Antibody substitutions against a DUF4919 domain-containing protein

The target is a DUF4919 domain-containing protein from Flavobacteriales.

Target sequence: MSENDKKLIPYFQSKDLKKSDYAEIIKISNASLKEFPLNLRVMNFLGYIYHLDGNEAMANKVSHNFYGLFSAIFSSGDGRDCKTGFHVISVSHEYVVMNMLELEIASQGLSGDCDYLSLPKDKYKLPGVYFNITKLKEKGFDF

Starting antibody Fv, numbered sequentially along each chain: VH: EVQLVESGGGLMRPGGSLKLSCAASGFDVSELPYSWVRQTPEKRLEWVAYIVVVLGLGYYADTEKGRFTISRDNAKNTLYLQLSSLKIEDTAMYYCVRRGPNFYHVPYWGQGTSVTVSS VL: DIKMTQSPSSMYASLGERVTFTCKASQDLENYLSWFQQRPGKSPKTLIYRTTVLLDGVPSRFSGSGSGQDYSLTISSLEYEDMGVYFCLQGKGGLLTFGGGTKLELK

Structure prediction before any mutation:
């Protein structure tokens, strides 16, 4: 977790976001996205803050990127098998995906070459979800 | 604009079947989960079914005992709830509900479709 | 599963009164709690999410508060159009879980 992401935690948990907070949140969020451009959690929050701030142009731009990344992840597999696991670039993406699917995570581990997030026993008919971490350096990117 | 439009309700006798539809539009990612929720004549809200579309995972309330099946047509972005072996207790307004991103948990509700089961 | 207890089940109030609804969870919700209103003959409408955040178009007389297991919805000055049933919904995880509702009627 980056230092900018740590600075955002109080705002994620805030019971009473004020207009006076928006400029600082935007500043920290943009700094965080400069460090990790595909940070789904920060994108989602930043888009929301731009919306609250009345800046719909920027809210729509961030939201477009956020949902575009989700579409790419969901099109990369079905999460049912190591060979067909969802392709993500970090473990944080796995948690954001599980959260967006409204699934509880019982544990995280490896299954072969794949990350495997277990679901609570007997709550779902599916025992867990498979993810494949795509290393951007191996694909010519340095993140 | 986000919309959820339910249809397919009606008047049925006990033991009958109906197929409810939920047409969704304006959502950027069609693979996110949906729920069917019903409201009884006594105004109680009861969760009926939950589908995680991208995983093909349906999960149903215990009280349905295998009588209900949820499915989806990705091409039409439409969810279906097949109601079978209807009972008088299934009389309710049936809503399609989709929760937003986890931070916010903002549910989007349709207008509902009415199901009445009587002899 | 997280159980939601909502109280009171019904109440009577006069126009202009301050009205408070409460919702208790069986475990810490970490502020993932929504409130919604159902006016007579209408579908449910979300008022507040994440404990305190009003949706666009929701009048400022509505406010939410709480933390942990205990949450409240307040109408600062009751209006005629506020009559209906109010529900809480937990959003921390798992299946949708609703409170039993509080019916608000004009005195």
């Amino acid at each position: 977790m980056s230092e900018n992401d740590k600075k955002l935690i109080p705002y994620f948990q805030s019971k009473d976001l004020k207009k006076s907070d928006y400029a600082e949140i935007i500043k920290i969020s943009n700094a965080s996205l400069k460090e990790f451009p595909l940070n789904l959690r920060v994108m989602n929050f930043l888009g929301y803050i731009y919306h609250l701030d009345g800046n719909e142009a920027m809210a729509n731009k961030v939201s477009h990127n956020f949902y575009g990344l989700f579409s790419a992840i969901f099109s990369s597999g079905d999460g049912r098998d190591c060979k067909t696991g969802f392709h993500v670039i970090s473990v944080s993406h796995e948690y954001v995906v599980m959260n967006m699917l409204e699934l509880e995570i019982a544990s995280q581990g490896l299954s072969g070459d794949c990350d495997y997030l277990s679901l609570p026993k007997d709550k779902y008919k599916l025992p867990g979800v498979y993810f494949n971490i795509t290393k951007l350096k191996e694909k010519g990117f340095d993140f | 604009e986000v919309q959820l439009v339910e249809s397919g309700g009606g008047l049925m006798r006990p033991g009958g079947s109906l197929k409810l539809s939920c047409a969704a539009s304006g959502f950027d990612v069609s693979e996110l989960p949906y729920s069917w929720v019903r409201q009884t004549p006594e105004k109680r809200l009861e969760w009926v079914a939950y589908i995680v579309v991208v995983l093909g995972l349906g999960y149903y309330a215990d009280t349905e005992k295998g009588r209900f099946t949820i499915s989806r047509d990705n091409a039409k972005n439409t969810l279906y709830l097949q109601l079978s072996s209807l009972k008088i207790e299934d009389t309710a307004m049936y809503y399609c509900v989709r929760r937003g991103p986890n931070f916010y948990h903002v549910p989007y509700w349709g207008q509902g479709t009415s199901v009445t089961v009587s002899s | 599963d997280i159980k939601m207890t909502q109280s009171p089940s019904s109440m009577y109030a006069s126009l202009g009164e301050r009205v408070t609804f409460t919702c208790k969870a069986s475990q810490d919700l970490e502020n993932y709690l929504s409130w919604f209103q159902q006016r007579p003959g209408k579908s449910p409408k979300t008022l507040i999410y994440r404990t305190t955040v009003l949706l666009d178009g929701v009048p400022s007389r509505f406010s939410g508060s709480g933390s942990g297991q205990d949450y409240s919805l307040t109408i600062s000055s009751l209006e005629y159009e506020d009559m209906g049933v109010y529900f809480c919904l937990q959003g921390k995880g798992g299946l949708l879980t609703f409170g039993g509702g509080t019916k608000l009627e004009l005195k």

All structures and outcomes here come from a prediction model rather than measurement, and real binding may differ.

Q: Step 1 makes heavy R99Y/Y104F, both in CDR-H3. How does it compare with the starting design?

A: It is strongly disfavored by the calculation. Heavy Arg99 forms a salt bridge with target Glu102, and heavy Tyr104 rests against target Tyr48, but the variant cannot be placed reliably. Losing the charge pair is a plausible cause, although this step cannot separate the two substitutions.

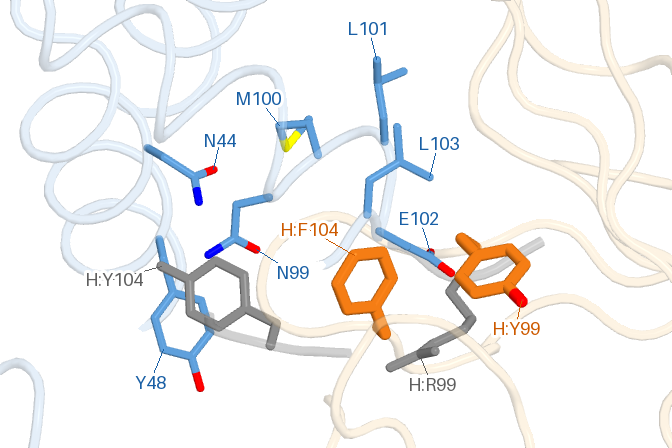
Heavy R99Y/Y104F overlaid on the earlier pose near target Tyr48 and Glu102, with old side chains gray, new ones orange and target residues blue. In every panel, a dashed line is a polar contact in that particular model; the text counts only contacts that most of the models share.

Q: Step 2 pairs heavy F103H in CDR-H3 with light G94S in CDR-L3. What happens?

A: The calculation sees little difference. Heavy Phe103 lies against target Asn44, while histidine hydrogen-bonds to it and also reaches Tyr48. Light position 94 only grazes the target, whether glycine or serine. An added hydrogen bond need not help, perhaps because polar groups must give up water to form it. The starting design remains the current lead.

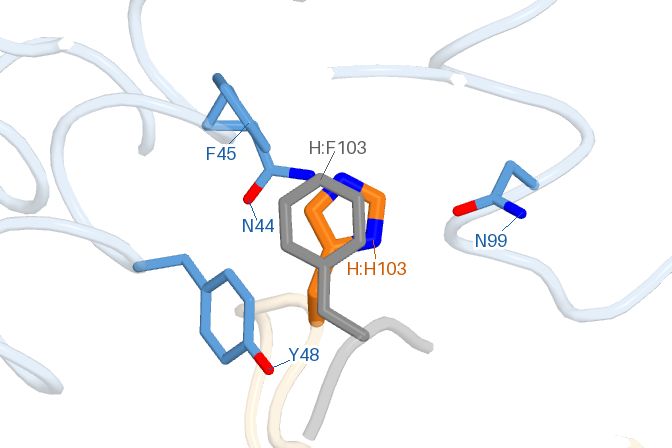
Heavy F103H beside target Asn44 and Tyr48.

Q: What does step 3, heavy V29L in CDR-H1 with light D56N in CDR-L2, do?

A: Predicted binding is about the same. Heavy Val29 touches target Tyr67 and Phe74, and the longer leucine adds Phe70 and Ser71 on the same helix. Light Asn56 brushes target Glu56, where aspartate has no steady contact. Leucine appears to fit, but the pair is not kept.

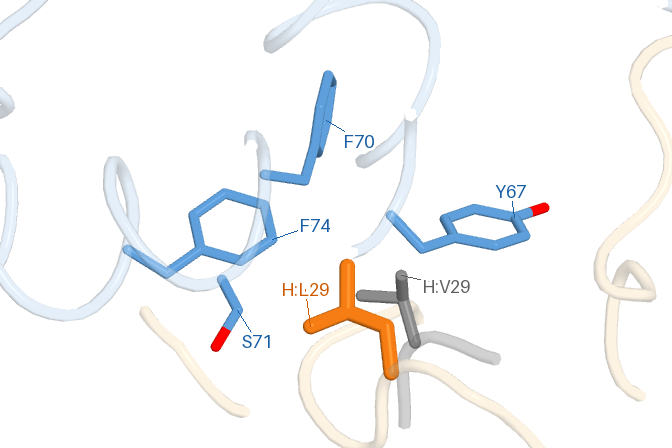
Heavy V29L beside target Tyr67, Phe70, Ser71 and Phe74.

Q: Step 4 tries heavy Y104I in CDR-H3. How does it fare?

A: The result is neutral in the calculation. Isoleucine trades the tyrosine's contact with target Tyr48 for one with His51, and heavy Leu57 loses touch with target Leu126. An aromatic ring seems unnecessary at heavy position 104. The current lead stands.

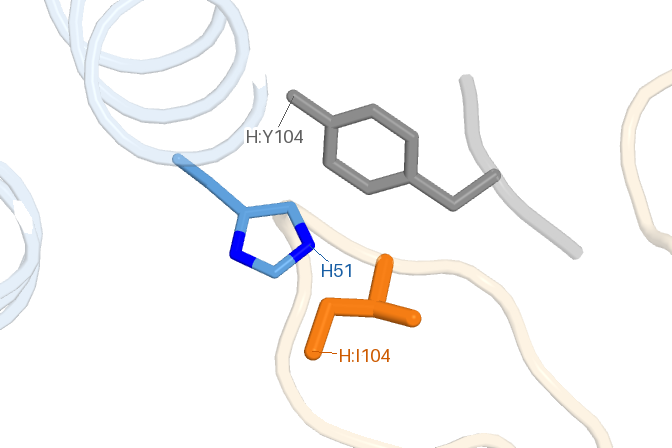
Heavy Y104I beside target His51.

Q: What follows from heavy L55E, in CDR-H2, at step 5?

A: A large predicted loss. Heavy Leu55 sits against target Phe86 and Leu126, with a backbone hydrogen bond to Arg80. With glutamate, the model settles on no trustworthy arrangement. A carboxylate is probably too costly to bury among these nonpolar side chains, even with an arginine nearby.

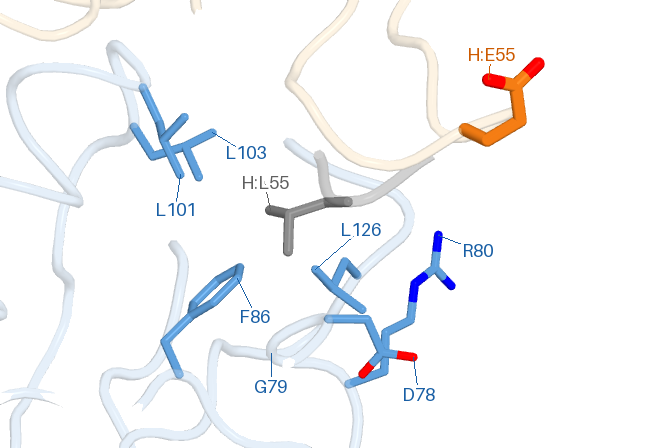
Heavy L55E overlaid on the earlier pose near target Arg80, Phe86 and Leu126.

Q: Step 6 makes heavy R99T on its own. What is the effect?

A: The variant is a poorer predicted binder, and its position on the target is uncertain. Threonine is short and uncharged, so it cannot replace the arginine's salt bridge to target Glu102. Together with step 1, this suggests that the charge pair helps anchor the antibody. Arg99 stays.

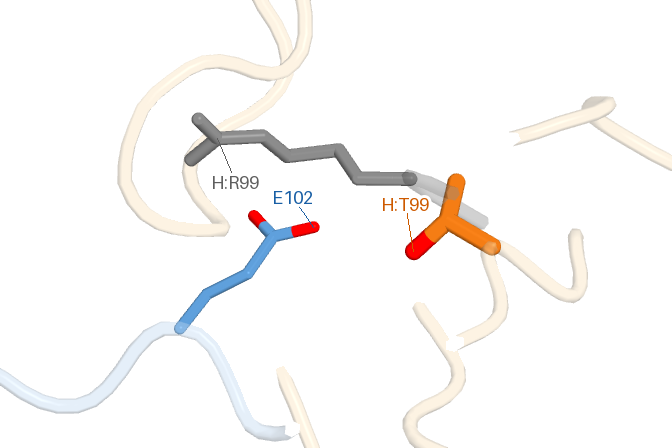
Heavy R99T beside target Glu102.

Q: And heavy L55R, in step 7?

A: It is predicted to destabilize the complex severely, and no dependable binding mode emerges. Arginine replaces the leucine that lies on target Phe86 and Leu126, and could also be repelled by Arg80. Since both charges fare badly, the simplest inference is that this site needs a hydrophobic side chain.

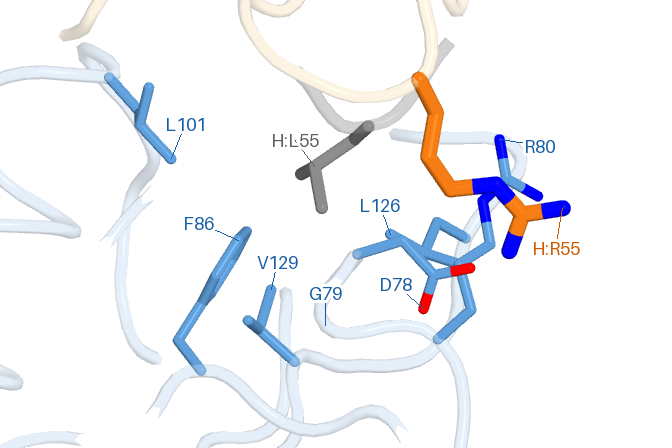
Heavy L55R overlaid on the earlier pose near target Arg80, Phe86 and Leu126.

Q: How does step 8, heavy E31Y in CDR-H1, turn out?

A: There is no appreciable predicted change. Tyrosine keeps the glutamate's contact with target Phe74 and adds Ser71. Elsewhere, heavy Leu32, Tyr50 and Leu57 lose their respective contacts with target Met100, Glu102 and Leu126, and light Asp56 approaches the like-charged target Glu56. These effects may cancel, and the starting design is still the current lead.

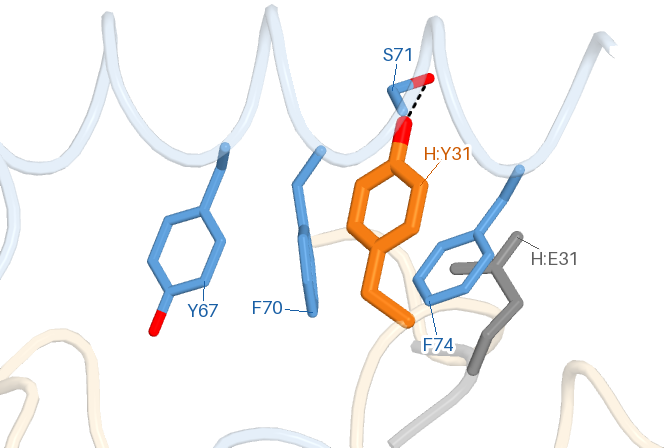
Heavy E31Y beside target Ser71 and Phe74.

Q: Step 9 tries heavy Y104K. What does the model make of it?

A: The substitution is favored by the calculation and enters the current lead. Lysine lies against target His51 instead of Tyr48. Isoleucine makes the same switch without benefit, so packing alone does not explain the result. The positive charge may be what matters, as target Glu56 offers a negative one in this region.

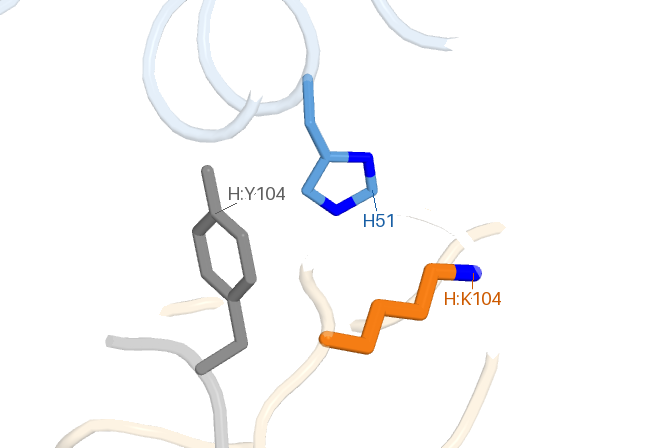
Heavy Y104K beside target His51.

Q: Step 10 combines heavy L32M in CDR-H1 with heavy G100W in CDR-H3. What is the outcome?

A: The pair is predicted to stabilize the complex, and both are carried forward. In the current lead, heavy Leu32 touches target Met100, and the flexible methionine reaches Phe74 as well. Heavy Gly100 has no steady contact, whereas tryptophan both lies against target Tyr67 and hydrogen-bonds to it.

The neighboring loop residues change partners too. Heavy Pro101 meets target Met100 and Glu102, and heavy Asn102 hydrogen-bonds to Tyr67, while heavy Phe103 leaves Asn44, Val62 and Phe66. Fuller coverage of the aromatic helix face is a likely benefit, but neither substitution can be credited alone.

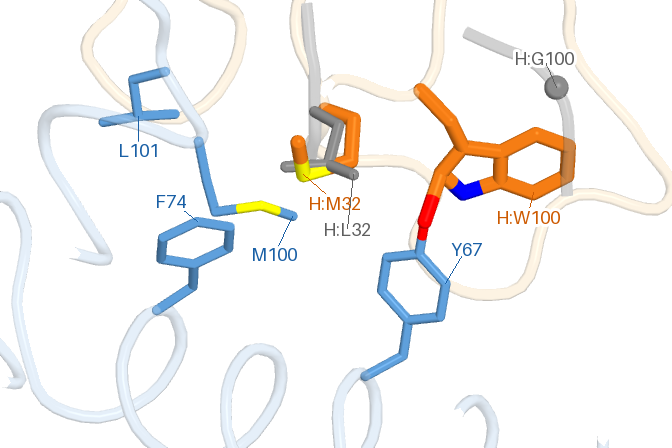
Heavy L32M/G100W beside target Tyr67, Phe74 and Met100.

Q: What comes of step 11, heavy S30E/N102S, in CDR-H1 and CDR-H3?

A: This is a predicted gain, and it becomes the current lead. Heavy position 30 has no lasting contact before or after. Heavy Asn102 engages target Tyr67, while the smaller serine hydrogen-bonds to Asn44, makes a backbone hydrogen bond with Tyr67 and touches Met100. Heavy Pro101 gives up target Met100 and Glu102. Serine may fit better between these helices, though a contribution from the new glutamate cannot be excluded.

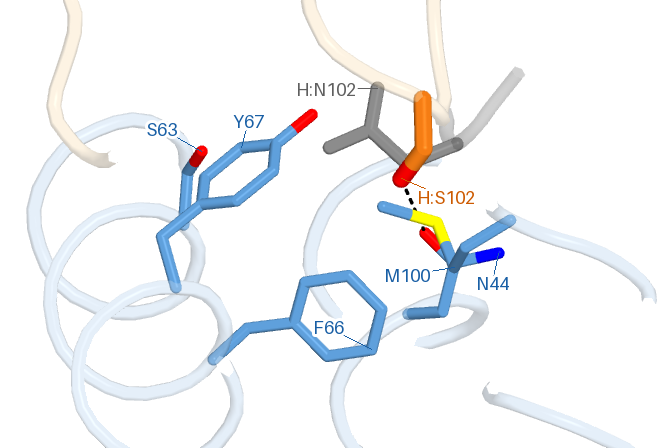
Heavy N102S among target Asn44, Tyr67 and Met100.

Q: Step 12 makes heavy V29F in CDR-H1. How does it compare with the current lead?

A: It is a much poorer predicted binder and is dropped. Heavy Val29 nestles against target Tyr67, Ser71 and Phe74, but phenylalanine holds none of these contacts. Heavy Asp28 also loses target Tyr67, and heavy Met32 loses Phe74 and Met100. New contacts elsewhere do not compensate. Leucine is tolerated in step 3, so the rigid ring may simply be too bulky, pushing the loop off the helix.

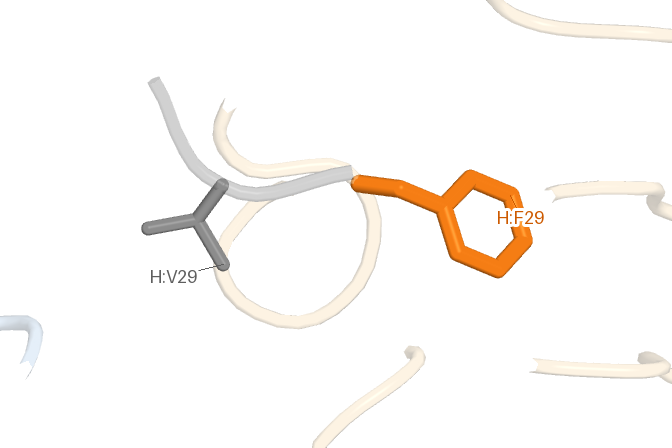
Heavy V29F, with no target residue near enough to be drawn.

Q: What about heavy V52A, in CDR-H2, at step 13?

A: The calculation disfavors it sharply, so valine stays. Heavy Val52 presses against target Leu101, and the alanine variant has no reliable docked position. Removing two methyl groups probably leaves a gap in a hydrophobic contact, or weakens support for the loop.

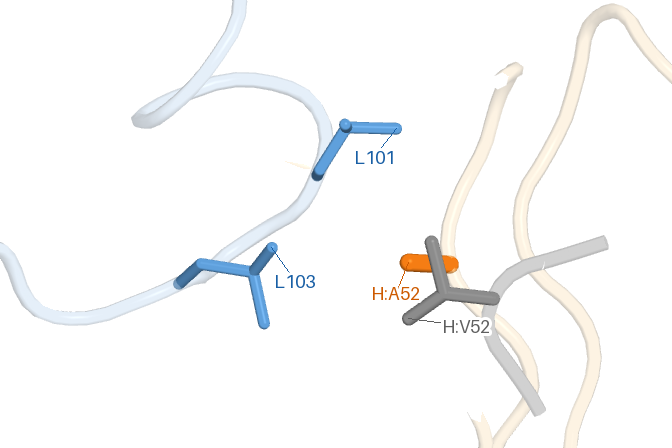
Heavy V52A overlaid on the earlier pose near target Leu101 and Leu103.

Q: Step 14 makes light G93N in CDR-L3. What results?

A: The variant is a better predicted binder and takes over as the current lead. Light Gly93 makes a backbone hydrogen bond with target Glu102, which asparagine merely skims. Heavy Tyr50 gains packing against target Leu101, and light Tyr49 loses a hydrogen bond to target His51. These contacts do not readily explain the gain.

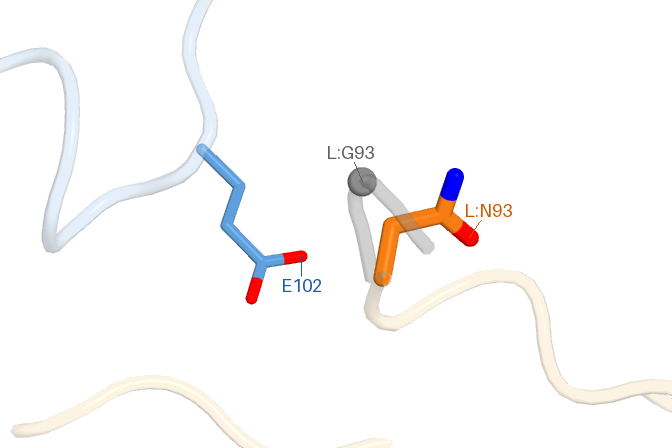
Light G93N beside target Glu102.

Q: Step 15 tries light Y49A/R50F, where the framework meets CDR-L2. What is the effect?

A: The pair is predicted to destabilize the complex greatly and is discarded. Light Tyr49 rests on target His51, which alanine does not reach. Light Arg50 both touches target Tyr48 and hydrogen-bonds to it, while phenylalanine keeps only the packing. Heavy Met32, Ser102 and Phe103 each lose a contact, although others form. Either light-chain change could be responsible, or both.

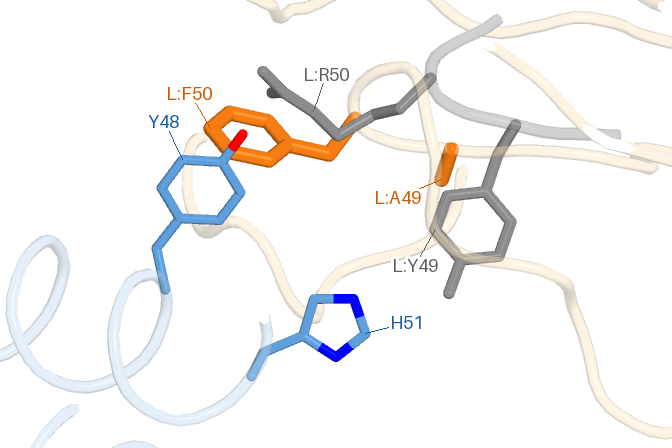
Light Y49A/R50F beside target Tyr48 and His51.

The best design overall comes from step 14. It carries heavy S30E/L32M/G100W/N102S/Y104K and light G93N, and it is a far better predicted binder than the starting design, with a confidently modelled interface.

Final sequence: VH: EVQLVESGGGLMRPGGSLKLSCAASGFDVEEMPYSWVRQTPEKRLEWVAYIVVVLGLGYYADTEKGRFTISRDNAKNTLYLQLSSLKIEDTAMYYCVRRWPSFKHVPYWGQGTSVTVSS VL: DIKMTQSPSSMYASLGERVTFTCKASQDLENYLSWFQQRPGKSPKTLIYRTTVLLDGVPSRFSGSGSGQDYSLTISSLEYEDMGVYFCLQGKNGLLTFGGGTKLELK

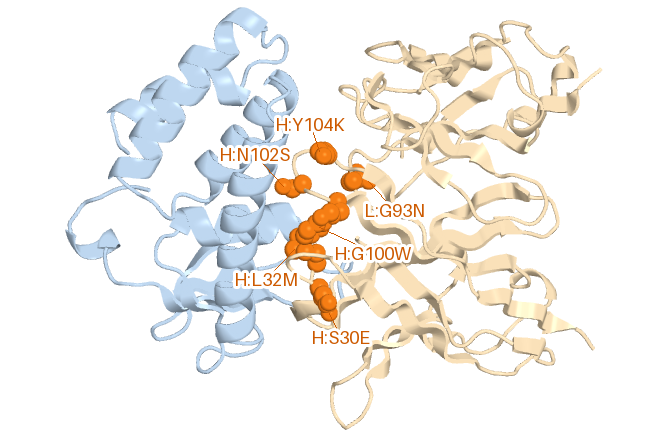
The whole final complex, with the target pale blue, the antibody pale orange and side chains that differ from the start as orange spheres.

Against this target, the predictions favor close hydrophobic coverage of two neighboring surfaces. Heavy Val29, Met32 and Trp100 cover the helix face bearing target Tyr67 and Phe74. Heavy Val52, Val54 and Leu55 cover the patch around target Phe86, Leu101 and Leu126. Heavy position 29 suits a modest aliphatic side chain, position 52 the bulk of valine, and position 55 a nonpolar residue such as leucine.

Around these surfaces, the predictions favor well-placed polar partners. Heavy Arg99 pairs with target Glu102, and heavy Lys104 forms a salt bridge with target Glu56 in the final model. The small heavy Ser102 hydrogen-bonds to target Asn44 and Tyr67. Light Tyr49 and Arg50 meet target His51 and Tyr48, and asparagine is preferred to glycine at light position 93 for reasons that remain unclear.

The calculations argue against a charge at heavy position 55, phenylalanine at heavy 29, alanine at heavy 52, removal of heavy Arg99, and the joint replacement of light Tyr49 and Arg50.